# A minibinder against a nitrophenol monooxygenase reductase

We began with a 94-residue minibinder that laid a helix and two loops against its target, the reductase component of 4-nitrophenol 4-monooxygenase/4-nitrocatechol 2-monooxygenase from Cyanobacteriota. Nothing was measured at the bench: every structure and every effect on binding was a model's prediction.

The target sequence: MLDDNAKRTLLRHLPHPLNICGVKEGEEINGFTLSWTTQASFKPPMIAIGVRQDSRSHAMIKASQVFAVSFLDKSQKDMAETFFKPQKGEGSKFGDVDYTLGEATGCPIIQSALGYIECRVRGSLEEGDHSIFLGEVVASELYREGEPLLLQDTPWQYGG

The starting design: GKKVTLVFDEEMIAKMKKAAKEPNEEKAIQNMLDLLQDDAEDNGAAVMVDVKDPKLINLLKSLIALVQGGDEEGMQAQKKILEKYFEEKVVEGN

On the binder's helix 2, D34 formed salt bridges with target R8 and R12, and D38 with R8, while Q30, D34 and Q37 hydrogen-bonded to target Q157. In the central loop, binder V49 and V51 paired with the target's backbone, and M48 rested against target F84, L151, W156 and Y158. The binder's C-terminal tail ran past target F84 toward S35.

## Helix 2 and the central loop

The first round tried D34P+V49M+E87Y+E88I, and predicted affinity went sharply down. No reliable pose emerged. Binder D34 had bridged target R8 and R12, and proline would both remove that charge and strain the helix, which made it a suspect, though it was never tested alone.

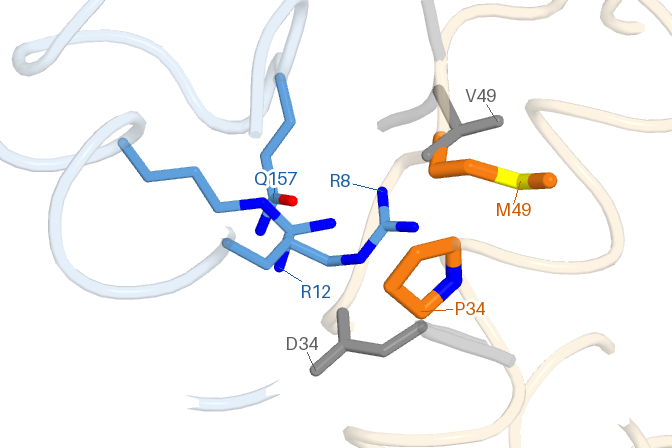
D34P and V49M near target R8, R12 and Q157, with old side chains in gray, new ones in orange and target residues in blue. Here and below, any dashes link polar atoms that lie close in one sampled model; the description keeps to bonds found in a majority of the models.

If the starting design took Q37D+E41H+V49Q+D50M, the complex was expected to form far less readily. Binder Q37, E41, V49 and D50 had all engaged the target stretch from P155 to G159. The binder could not be placed with confidence, perhaps because so much of that edge changed together.

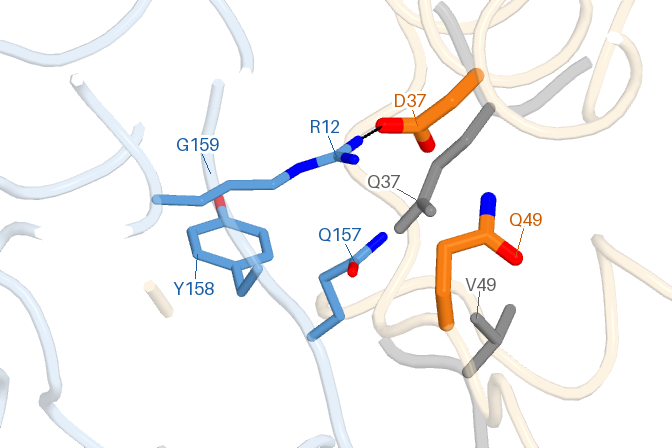
V49Q and Q37D beside target R12, Q157, Y158 and G159.

When A46Y+V90D was introduced, predicted binding improved. Binder A46 had touched target R52 and Y158, and the larger tyrosine also reached D129 and H130. Binder D90 kept the backbone hydrogen bond to target K85 and added a salt bridge to R52. Either extra surface or charge pairing could have helped, and this design became the current lead.

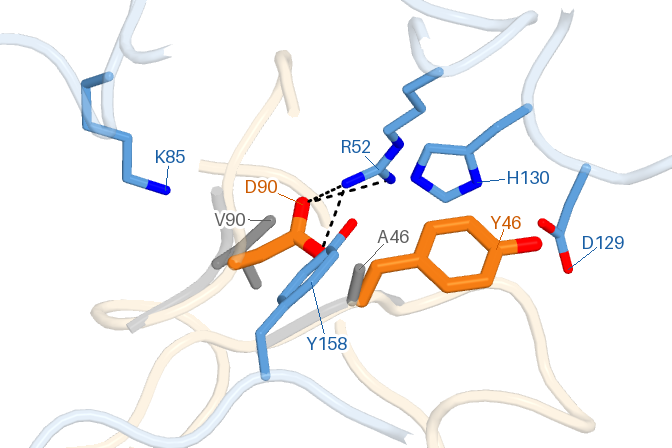
A46Y and V90D with target R52, K85, D129, H130 and Y158.

For M48E, the computed affinity pointed steeply down. Methionine had nestled against target F84, L151, W156 and Y158, whereas glutamate gave no dependable pose. The likely reason was the cost of stripping water from a carboxylate among hydrophobic side chains.

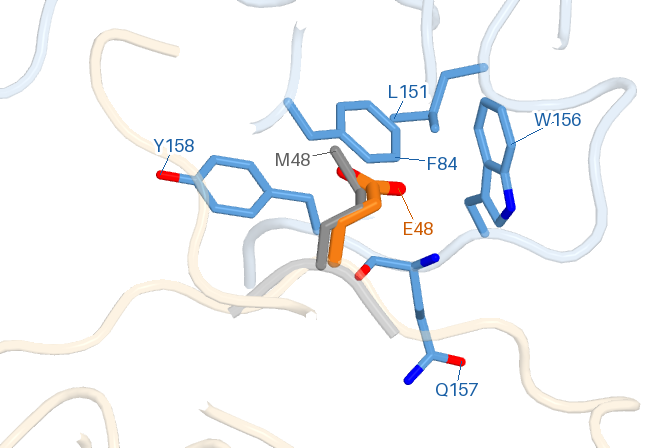
M48E among target F84, L151, W156 and Y158.

With Q30N+Y46A+G69A+V91P, the complex was predicted to form much less readily. The shorter binder N30 lost its hydrogen bond to target Q157, and A46 gave up target D129 and H130. Binder P91 kept valine's contacts, and position 69 stayed off the interface, so lost reach was one plausible explanation.

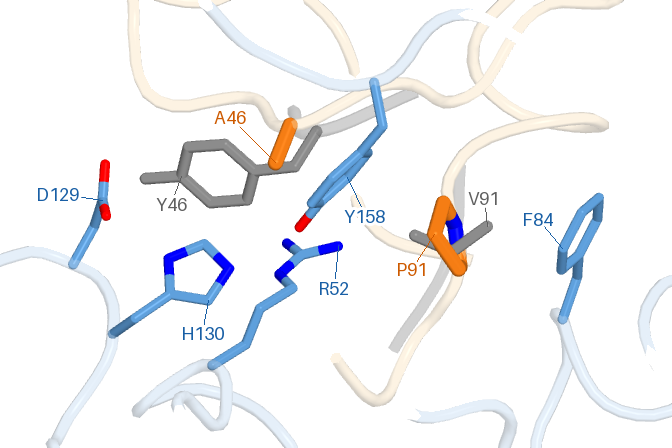
Y46A and V91P with target R52, F84, D129, H130 and Y158.

## The tail and the hydrophobic patch

When G93L+N94K went into the current lead, modelled binding was greatly weakened. Binder L93 settled against target T33, S35, F84 and Y158, where glycine had made only glancing contact. But K94 merely leaned on target G50, losing asparagine's hydrogen bonds to S35 and W36, which may have outweighed the new packing.

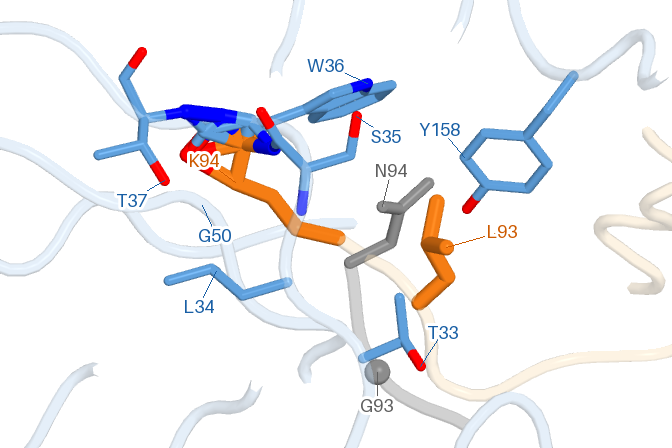
N94K and G93L near target T33, S35, W36, G50 and Y158.

Next came K2M+L33K+V51E+N94Q, and predicted affinity fell a long way. Binder Q94 found hydrogen bonds of its own, but K33 brought a positive charge close to target R12, and E51 stopped packing against target P155. Helix 2 also lost hydrogen bonds to target Q157, so the damage may have been spread around.

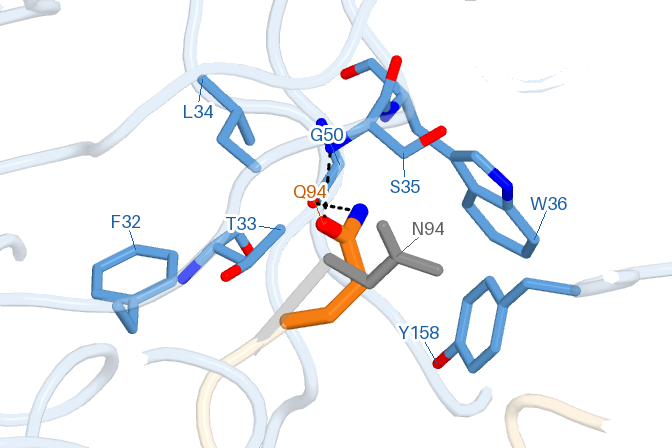
N94Q beside target L34, S35, W36, G50 and Y158.

If the binder underwent M48W, the complex was expected to form less readily. Tryptophan kept methionine's partners and added target L18, S35 and Q157, yet binder D34 and Q37 lost hydrogen bonds to Q157. The rigid ring seemed to gain its contacts by disturbing the neighbouring polar network.

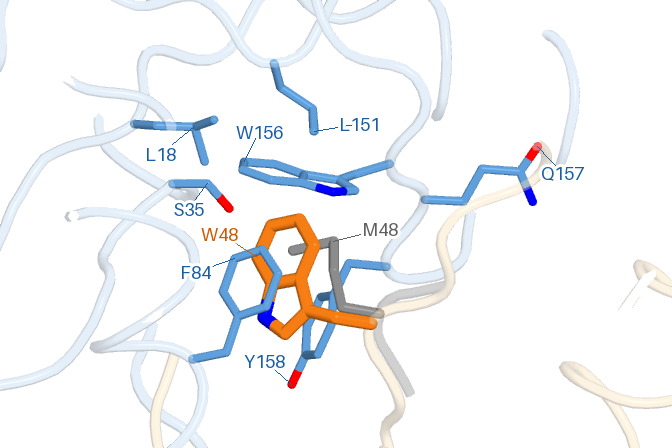
M48W among target L18, S35, F84, L151, W156 and Y158.

## Along the target's C-terminal loop

When Q37Y+V51Y+E87N+E92K was introduced, predicted binding was severely weakened. Binder Q37 and V51 had both held target Q157, and E92 had rested on target P86. The tyrosines may have crowded the interface, but without a trustworthy pose that remained a guess.

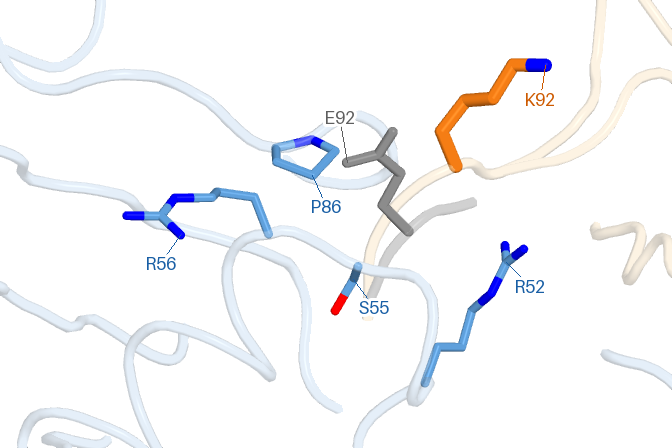
E92K near target R52, S55, R56 and P86.

For Q30H+Q37R+D38Q+D50W, computed affinity was far lower. Binder Q38 lost the salt bridge to target R8, R37 sat near the like charge of target R12, and H30 let go of target Q157. A more positive helix was probably a poor match for those arginines.

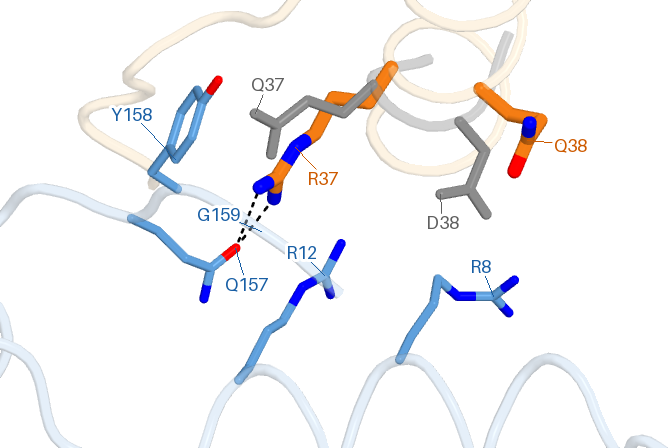
Q37R and D38Q with target R8, R12 and Q157.

Given M48R+K52R, the binder was predicted to form its complex far less readily. At binder position 52, arginine touched target P155 just as lysine had. Binder R48, however, kept only target F84 and Y158, losing L151 and W156. Together with the glutamate result, this suggested that the patch disfavored charge of either sign.

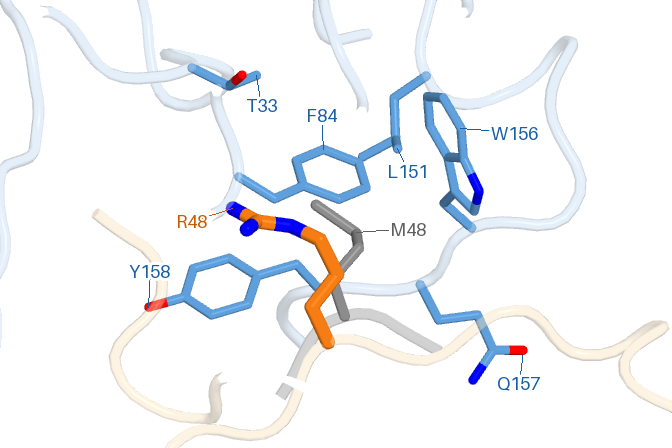
M48R with target F84, L151, W156 and Y158.

## Helix 4 and the polar contacts

When E87R was introduced, modelled binding improved, and this became the current lead. Binder E87 had only brushed target K85, whereas R87 hydrogen-bonded to it through its own backbone. Elsewhere, binder Q37 gained a hydrogen bond to target R12. Neither contact used the new side chain, so the benefit may have been indirect.

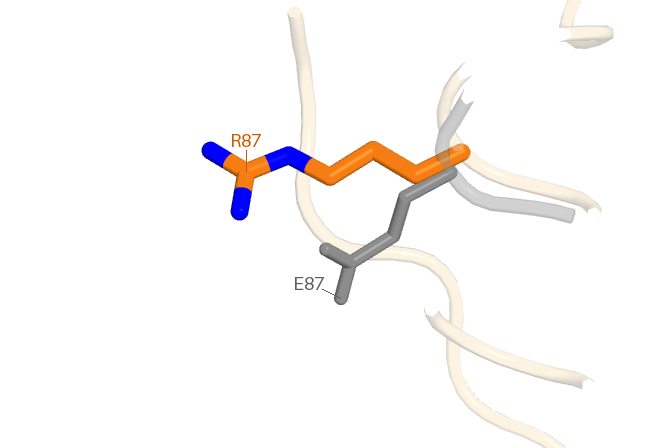
E87R, with no target residue near enough to be drawn.

The next round made D38L+K52E+E88Q+E92D, and predicted affinity dropped sharply. Binder L38 traded the salt bridge to target R8 for packing, although E41 picked up a bridge there. Binder D92 lost glutamate's bridge to target K85 and approached the negative target D54. Poorer charge pairing was a reasonable reading.

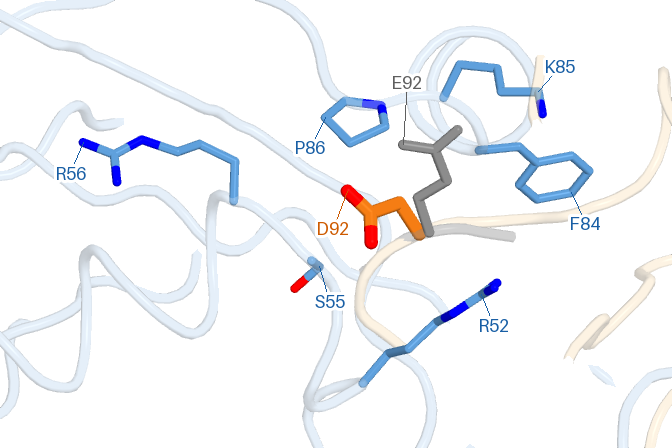
E92D near target R52, S55, F84, K85 and P86.

If the current lead took Q30D+Q37Y+D50S+E92W, the complex was expected to form less readily. Binder Y37 and W92 found new packing, but Y37 lost hydrogen bonds to target R12 and the Q157 backbone, and W92 lost the bridge to target K85. Binder D30 and S50 largely withdrew. Added aromatic surface apparently did not cover those losses.

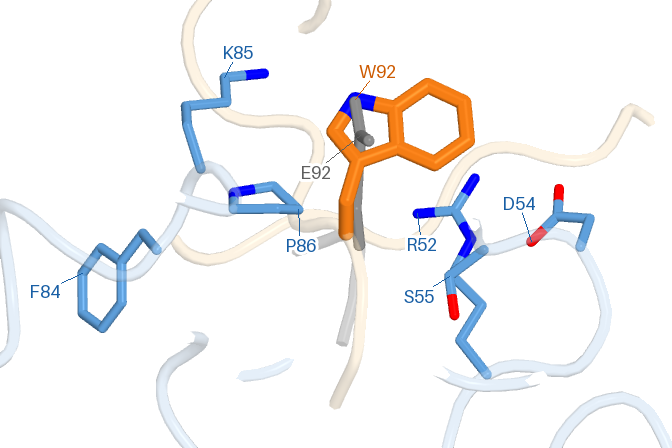
E92W near target R52, S55, F84, K85 and P86.

When K2L+Q37M was introduced, predicted binding weakened. Binder L2 gave up the salt bridge to target D54, and M37 exchanged hydrogen bonds to target R12 and Q157 for packing against Y158 and G159. Methionine lacks glutamine's donor and acceptor amide, which may have mattered, though the replacements were not tested apart.

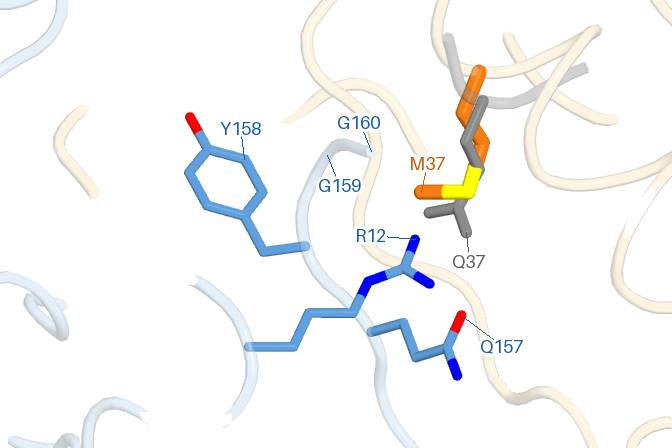
Q37M beside target R12, Q157, Y158 and G159.

## The tail and helix 2

For K52E+R87E+D90V+G93L, computed affinity went up, and all four replacements passed into the current lead. Binder L93 exchanged glycine's backbone hydrogen bond with target R52 for packing against T33, F84 and Y158, this time with binder N94 still bonded to target S35 and W36. Binder E52 stayed on target P155, while positions 87 and 90 reverted, giving up their bonds to target K85 and R52. The better-packed tail was an attractive explanation, but no variant isolated it.

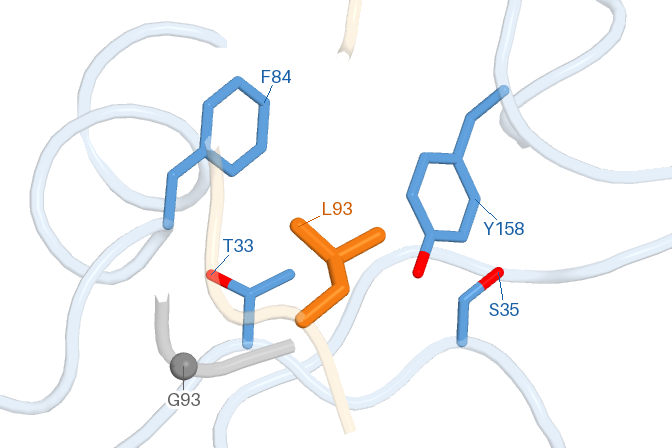
G93L with target T33, S35, F84 and Y158, the old binder overlaid on the new pose.

With K15R+Q37Y+V49L+N94Q, the complex was predicted to form much less readily. Binder N94 had hydrogen-bonded to the backbone of target T33, S35, W36 and R52, but Q94 only grazed target N30 and P86. Binder Y37 lost the bond to the target Q157 backbone, and D34 its bridge to target R8. Both tail and helix appeared to loosen.

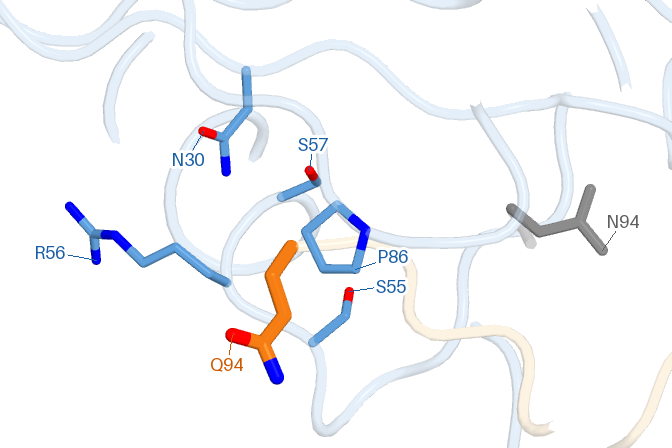
N94Q near target N30, S55, R56 and P86, the old binder overlaid on the new pose.

When Q30R+Q37M+D50I+N94M was introduced, modelled binding was greatly weakened. No convincing pose remained to inspect. The amides of binder Q30 and Q37 had bonded to target Q157, and that of N94 to target S35 and W36, so removing them together plausibly released both regions.

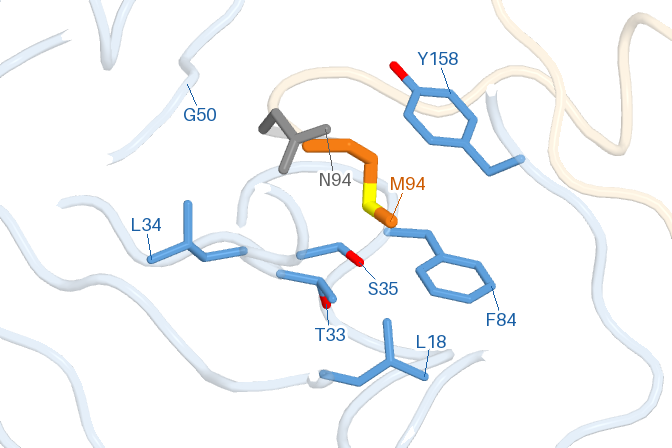
N94M among target T33, L34, S35, G50, F84 and Y158.

## The whole interface

The best design came from the K52E+R87E+D90V+G93L round and differed from the start only by A46Y+K52E+G93L. It was predicted to bind far better than the starting design, with a confidently modelled interface.

Its sequence: GKKVTLVFDEEMIAKMKKAAKEPNEEKAIQNMLDLLQDDAEDNGAYVMVDVEDPKLINLLKSLIALVQGGDEEGMQAQKKILEKYFEEKVVELN

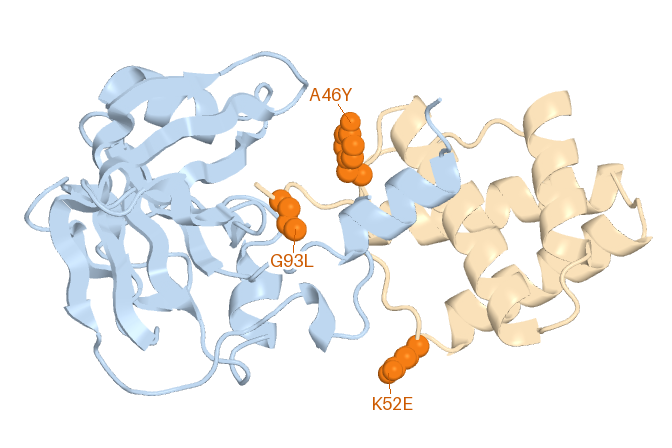
The whole final complex, with the target in pale blue, the binder in pale orange and side chains that differ from the start as orange spheres.

So what did this target want? The predictions favored a flexible hydrophobic side chain at binder position 48, against target F84, L151, W156 and Y158. Methionine beat tryptophan, and charged residues fared far worse. Nearby, the best design kept V49 and V51 paired with the target's backbone, and Y46 reached target D129.

On helix 2, the predictions favored acidic D34 and D38 facing target R8 and R12, and glutamines at 30 and 37 bonding to target Q157. In the tail, they favored hydrophobic V91 and L93 against target F84 and Y158, glutamate at 92, and asparagine at 94 to hold the target's backbone. These preferences came from combined replacements, so they were less certain than the one at position 48.

The predictions argued against positive charge near target R12, proline within helix 2, and trading the amides at binder positions 37 and 94 for bulk. Extra packing often failed to pay when it cost existing hydrogen bonds.